# Editing a nanobody against a YueH-like protein

The target was a YueH-like protein from Bacillaceae.

Target sequence: MKIRKNFLEGLEQKVYIYENKKEEFFLIAVPAIEWSYSFLYQDEEIQSKLLHSLMERVPLETAETLSSRIVQWTTEM

Starting nanobody, numbered sequentially along the chain: EVQLVESGGGLVQAGGSLRLSCAASGRTSSIISMGWFRQAPGKERTFVARIVLSIDATYYADSVKGRFTISRDNAKNTVYLQMNSLKPEDTAIYYCAALAIVDDEYVSYYWGQGTQVTVSS

A model of the two together, with the target as the first chain:
């Protein structure tokens, strides 16, 4: 499991990323906003799905940042 | 650094149209989204429209939905704001904005210098 940090306008958000390579999925948690999301390697349009889920909890610019960074980080793993 | 240059502002009669352009240069691969804000005299800068570049998702302020359209030129890191059915209330300085990754942990806005849009009745 990896922990990433995201800063927007001075606010730190820790993002916890669990990868299960055998089952081919990610589990993402951001405890500060009480949000989590899981997706399969083959799931399409992941950034859009993350963005719309995050928008239910945080302002649009935070949702844009987190959805973009999560896709970046899970692609690098 | 990211640099933004707006163009296309001017004077137009109510009911008319204008198209604003914003060209991005510098570290453009770090840009997450681009968009437009506006500031009327004596008021705070307010959101108009934005596009998330990787997925082409667009979002609009309620006051401009159905009249304004944001789009991008894939080849040139340029976004456009097509403004139709303009009203005197749309009169403002329009600012291009980019939300971009500054370093491994920081995300911030970059702003253009602004372009004046004046809608006469």
């Amino acid at each position: 499991m990896k922990i990433r940090k995201n800063f927007l306008e001075g606010l730190e958000q820790k993002v916890y990323i669990y990868e299960n390579k055998k089952e081919e999925f990610f589990l993402i948690a951001v405890p500060a906003i009480e949000w989590s999301y899981s997706f399969l390697y083959q799931d399409e349009e992941i950034q859009s799905k993350l963005l719309h889920s995050l928008m239910e909890r945080v302002p649009l610019e935070t949702a844009e940042t987190l959805s973009s960074r999560i896709v970046q980080w899970t692609t690098e793993m | 650094e990211v640099q933004l240059v707006e163009s296309g502002g001017g004077l137009v009669q109510a009911g008319g149209s204008l198209r604003l352009s914003c060209a991005a240069s510098g570290r453009t691969s770090s840009i997450i989204s681009m968009g437009w804000f506006r500031q009327a005299p004596g008021k705070e800068r307010t959101f108009v429209a934005r596009i998330v570049l990787s997925i082409d998702a667009t979002y609009y302020a309620d006051s401009v939905k159905g009249r304004f359209t944001i789009s991008r030129d894939n080849a040139k890191n340029t976004v456009y704001l097509q403004m139709n059915s303009l009203k005197p209330e749309d009169t403002a300085i329009y600012y291009c904005a980019a939300l971009a990754i500054v370093d491994d942990e920081y995300v911030s806005y970059y702003w253009g210098q602004g372009t004046q849009v004046t809608v006469s009745s």

All structures and effects on binding described here were computed rather than measured.

## V52L

The edit V52L, in CDR2, was predicted to strengthen binding greatly. Valine had rested against target E64, and leucine kept that contact while also reaching target L51. Its extra carbon probably let it meet a hydrophobic surface that valine was too short to cover. This mutant replaced the starting design as the reference, the best design so far and the basis for further edits.

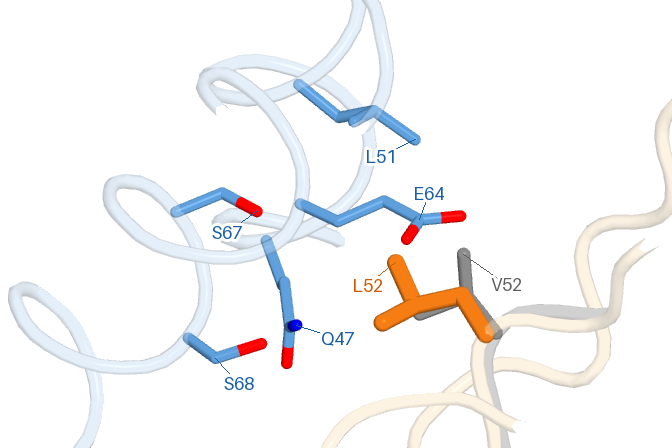
V52L, with the old side chain in gray, the new one in orange and target Q47, L51, E64, S67 and S68 in blue. Dashes in these pictures mark polar contacts in a single prediction; the text goes by what most predictions agree on, which may be fewer bonds.

## R50Y, I55L and Y106H

Combining R50Y and I55L in CDR2 with Y106H in CDR3 sharply reduced predicted binding. In the reference, binder R50 lay against target L60 and formed a salt bridge with E64, while binder I55 touched target Q47 and S48, and binder Y106 met target F7. The mutant could not be placed reliably on the target. Losing the charge pair was a plausible cause, but the three edits were not separated, and none was kept.

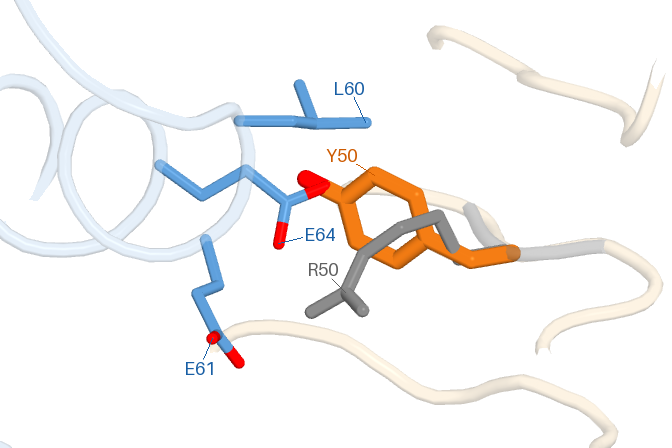
R50Y, overlaid on the reference pose, with target L60, E61 and E64.

## V107I

A mutant carrying V107I in CDR3 underperformed badly in silico and was set aside. Valine had touched target L8 and T65, and its backbone had hydrogen-bonded to that of target F7. No dependable model of the new complex emerged, so the contacts did not explain why such a small addition cost so much in this background.

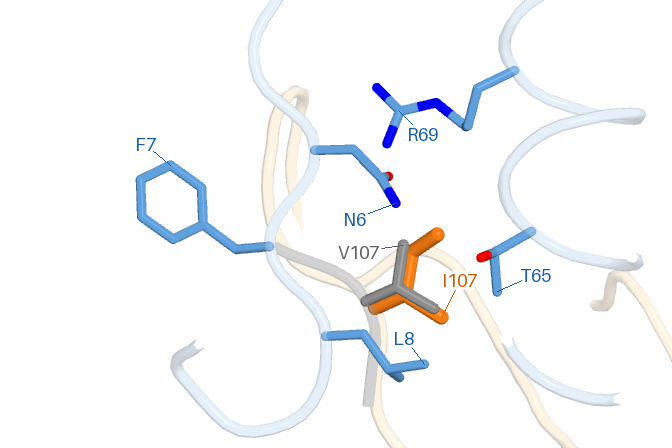
V107I beside target N6, F7, L8, T65 and R69.

## I32L and L52V

Together, I32L in CDR1 and L52V in CDR2 were expected to hurt considerably. Binder I32 had sat against target E64 and S68, and the mutant's binding mode was uncertain. Returning to valine presumably gave up the contact between binder L52 and target L51, although the share owed to I32L was unknown. The reference stood.

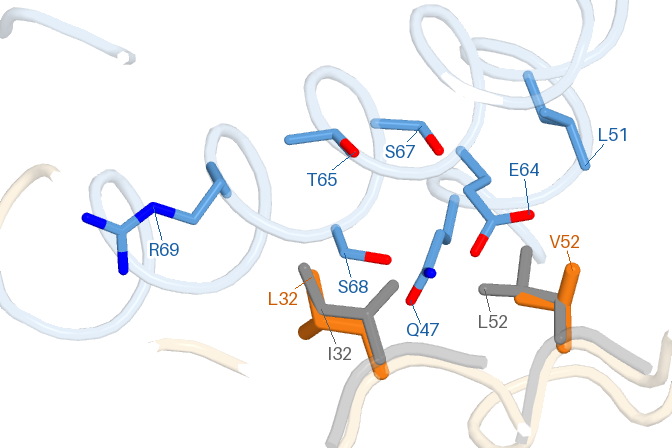
L52V and I32L with nearby target residues, including L51, E64, T65 and S68.

## I101R

Predicted binding fell steeply with I101R in CDR3, and isoleucine was retained. It had lain against target R69, a positively charged residue with a partly nonpolar stem. A second arginine may have brought like charges together, though there was no trustworthy pose in which to check this.

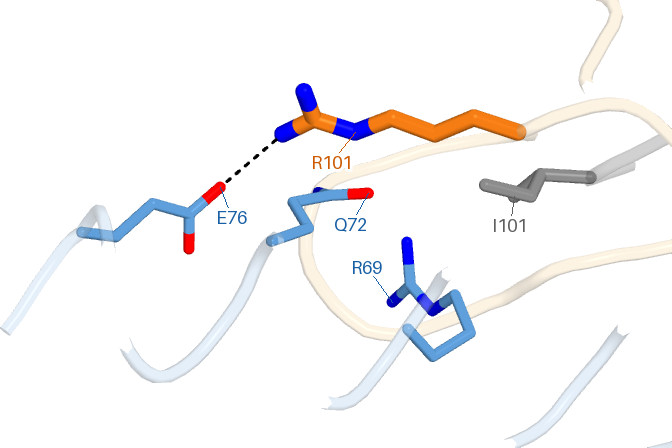
I101R near target R69, Q72 and E76.

## I32L, A57S and D103S

With one edit in each CDR, the I32L, A57S and D103S mutant was expected to be a much weaker binder. Beforehand, binder I32 had met target E64 and S68, binder A57 had only grazed target L51, and binder D103 had lacked a steady partner. The mutant had no well-defined position on the target, and the old contacts singled out no cause. All three edits were dropped.

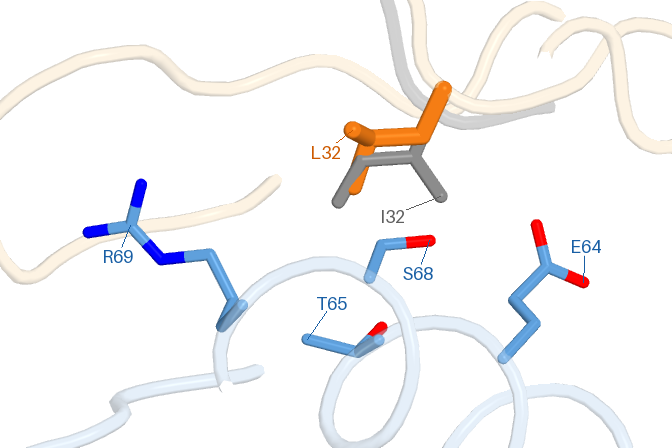
I32L with target E64, T65, S68 and R69.

## I55L and L99Q

The pairing of I55L in CDR2 and L99Q in CDR3 was predicted to weaken binding severely. Binder I55 had contacted target Q47 and S48, and binder L99 had leaned on target E61. Altered branching at the first site or a polar amide at the second might have disturbed this packing, but the modelled complex was too uncertain to tell. Neither edit was carried forward.

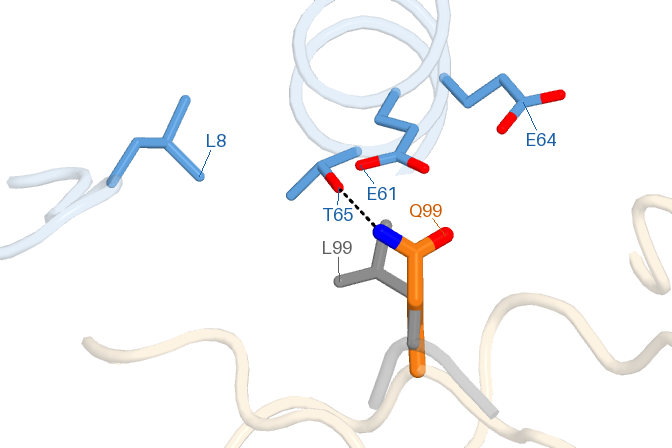
L99Q among target L8, E61, E64 and T65.

## A57F and E105P

The mutant with A57F in CDR2 and E105P in CDR3 far outperformed the reference in silico. Where alanine had merely brushed target L51, the phenylalanine ring covered L51, H52 and M55, a largely hydrophobic helical patch well suited to an aromatic group.

Proline preserved the glutamate's contacts with target K5 and F7, including the backbone hydrogen bond to F7, and its backbone gained a hydrogen bond to target R69. Next door, binder D104 exchanged its backbone hydrogen bond to that arginine for a salt bridge. Both broader packing and a stiffer CDR3 could have contributed, but neither edit was tested alone. Both entered the new reference.

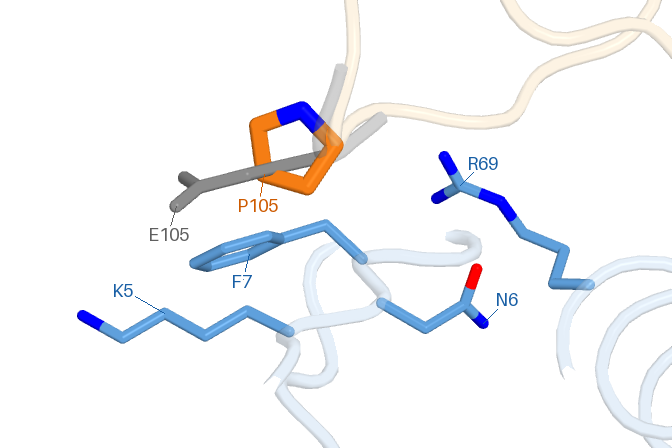
E105P alongside target K5, N6, F7 and R69.

## V107I alongside F57 and P105

In this new background, V107I left predicted binding essentially unchanged. Isoleucine kept the valine's contacts with target F7, L8 and T65 and also reached R69, while binder L99 gained a contact with target T65. However, binder P105 lost its contact with target K5 and its hydrogen bond to target R69. The gains and losses appeared to cancel, and the reference kept valine.

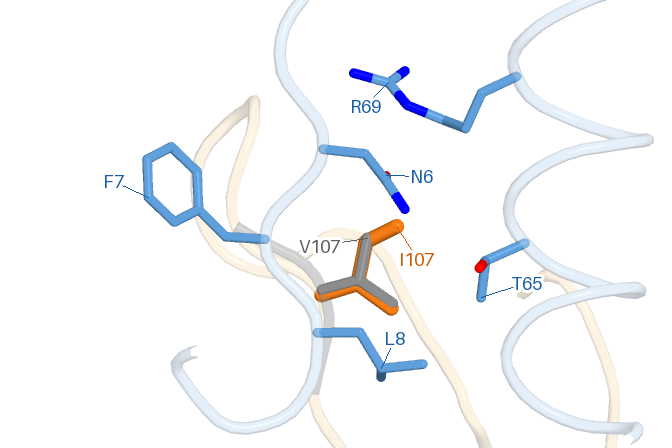
V107I with target N6, F7, L8, T65 and R69.

## S30G, I32L and V107I

Predicted binding improved when the CDR1 edits S30G and I32L accompanied V107I. Binder position 30 made no lasting contact as either serine or glycine. At binder position 32, the contacts shifted along the target helix from E64 and T65 to T65 and S68.

Binder I107 added target N6 and R69 to the valine's partners, and its backbone now paired with target E9 as well as F7. Binder S108 and Y109 also gained hydrogen bonds to target E9, although binder P105 again lost its links to target K5 and R69. The longer attachment of CDR3 along the target strand and loop may have outweighed those losses. The mutant became the reference with all three edits.

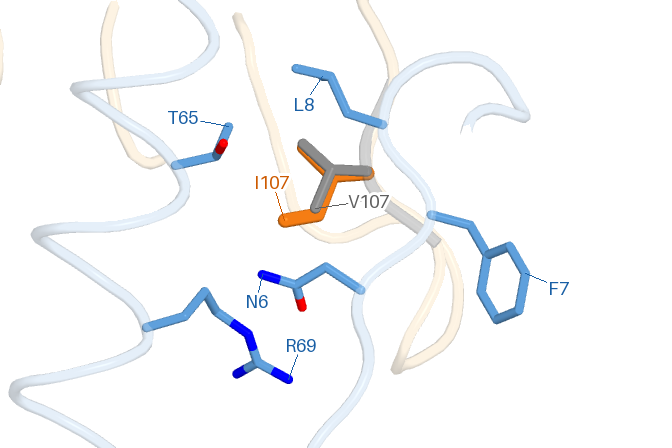
V107I in the triple mutant, with target N6, F7, L8, T65 and R69.

## F57L, L99I and Y109F

F57L in CDR2, joined by L99I and Y109F in CDR3, was expected to hurt greatly. The edits removed the ring covering target L51, H52 and M55, changed the branching beside target T65, and deleted the hydroxyl that had probably bonded to target E61. Any of these could have mattered, and no convincing complex was available to distinguish them. The reference was unchanged.

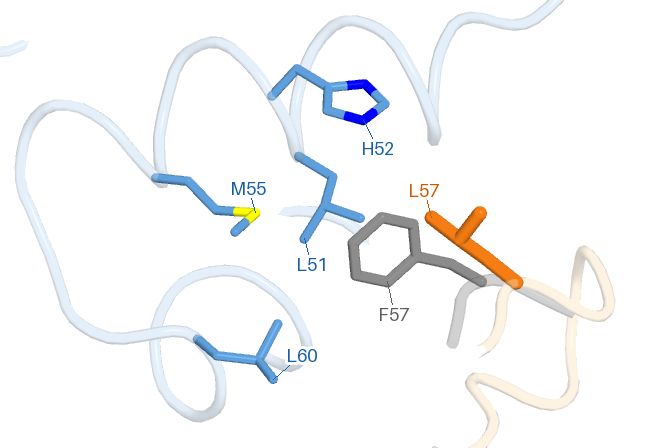
F57L facing target L51, H52, M55 and L60.

## F57P and I107V

A far weaker binder was expected from F57P in CDR2 with I107V in CDR3, so both were discarded. The new contacts could not be established. Proline was unlikely to span target L51, H52 and M55 as phenylalanine had, and valine may have surrendered the isoleucine's contacts with target N6, E9 and R69.

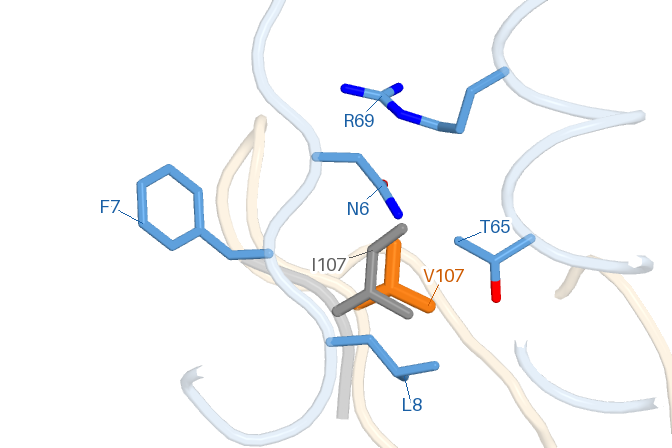
I107V next to target N6, F7, L8, T65 and R69.

## Y106F

The CDR3 edit Y106F made no appreciable difference to predicted binding. Both rings rested on target F7, which suggested that the aromatic surface supplied the contact and the hydroxyl added little. Tyrosine stayed in the reference.

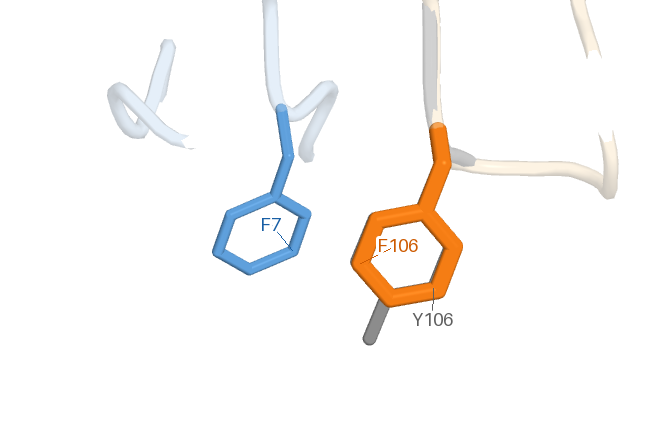
Y106F and target F7.

## S33F, F57M and Y106W

The mutant bearing S33F, F57M and Y106W, spread across the three CDRs, underperformed by a wide margin in silico and was not retained. Phenylalanine could not reproduce the side-chain hydrogen bond from binder S33 to target E64. Methionine offered no flat ring to target L51, H52 and M55, and tryptophan added bulk beside target F7. With the pose unresolved, each remained only a possible cause.

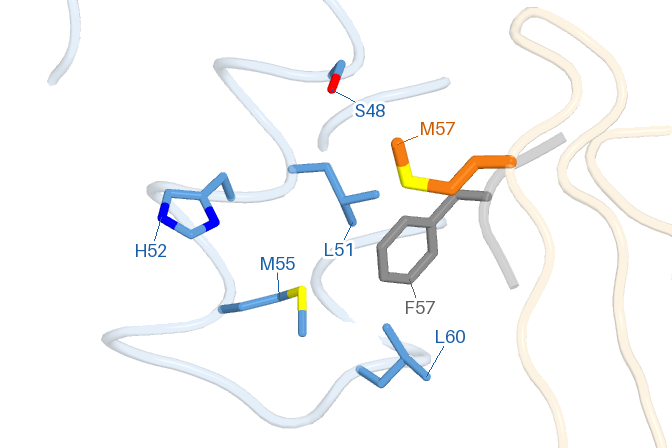
F57M with target S48, L51, H52, M55 and L60.

## F57M, P105R and I107L

F57M in CDR2, combined with P105R and I107L in CDR3, was predicted to weaken binding drastically, and the reference was kept. Besides removing the ring over target L51, H52 and M55, the edits changed both residues whose backbones had paired with target F7. Arginine may have been unwelcome near target K5 and R69, and leucine lacks the beta-branching that favors an extended backbone. No reliable structure supported a choice among these explanations.

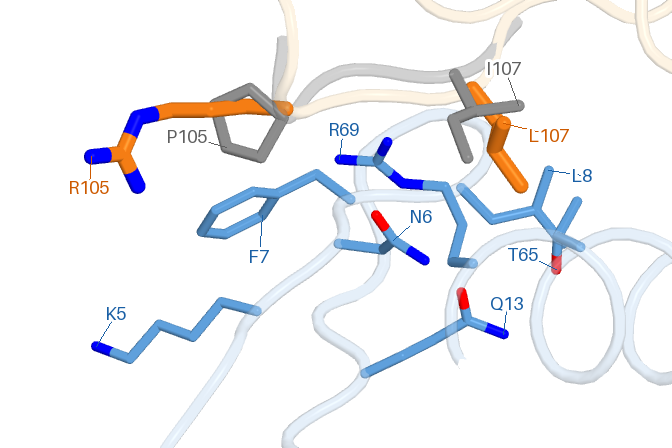
I107L and P105R, overlaid on the reference pose, with target residues including K5, F7, L8, T65 and R69.

## I107V

On its own, I107V in CDR3 greatly reduced predicted binding. Valine held on to target F7, L8 and T65 but lost N6, R69 and the backbone pairing with E9. Binder S108 and Y109 let go of target E9 too. One methyl group thus seemed to support a whole stretch of CDR3 in this background, even though adding it had been harmful or neutral in earlier predictions. Isoleucine was retained.

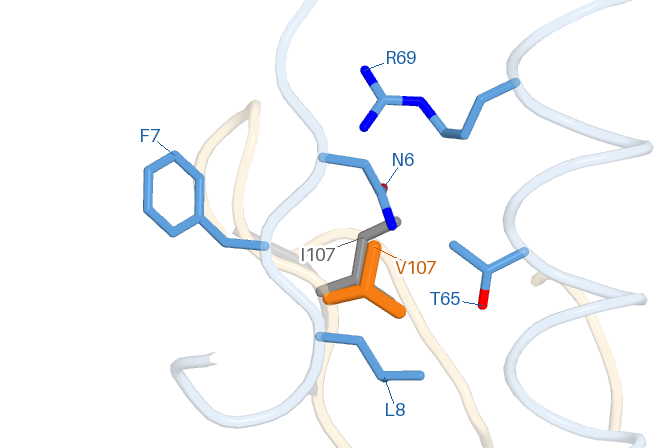
I107V among target N6, F7, L8, T65 and R69.

## The resulting design and the target's preferences

The best design carried S30G, I32L, V52L, A57F, E105P and V107I. It was expected to be a much stronger binder than the starting nanobody, and its interface was modelled with confidence.

Final sequence: EVQLVESGGGLVQAGGSLRLSCAASGRTSGILSMGWFRQAPGKERTFVARILLSIDFTYYADSVKGRFTISRDNAKNTVYLQMNSLKPEDTAIYYCAALAIVDDPYISYYWGQGTQVTVSS

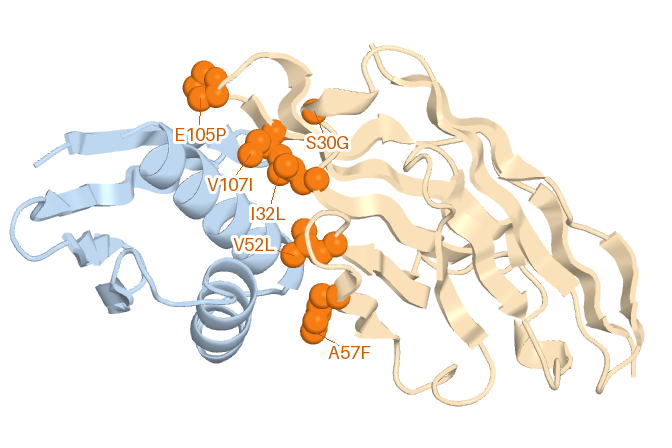
The whole final complex, with the target in pale blue, the binder in pale orange and side chains that differ from the start as orange spheres.

On the target's helices, the predictions favored generous hydrophobic side chains from CDR2: leucine at binder position 52 to reach target L51, and phenylalanine at 57 over target L51, H52 and M55. Polar partners accompanied this packing, with binder R50 and S33 engaging target E64. Target R69 was met by the binder's acidic D104 and nonpolar I101.

Along the target strand and loop from N6 to E9, the predictions favored backbone pairing with CDR3. The best arrangement had proline at binder position 105, tyrosine or phenylalanine at 106, isoleucine at 107, and hydrogen bonds from S108 and Y109. Isoleucine was preferred only once the other edits were present.

The clearest things to avoid, by prediction, were arginine at binder position 101 and shortening L52 or, in the final background, I107 to valine. Replacing binder S33, R50, I55, F57 or L99 also looked unfavorable, but that evidence came only from mutants with several edits.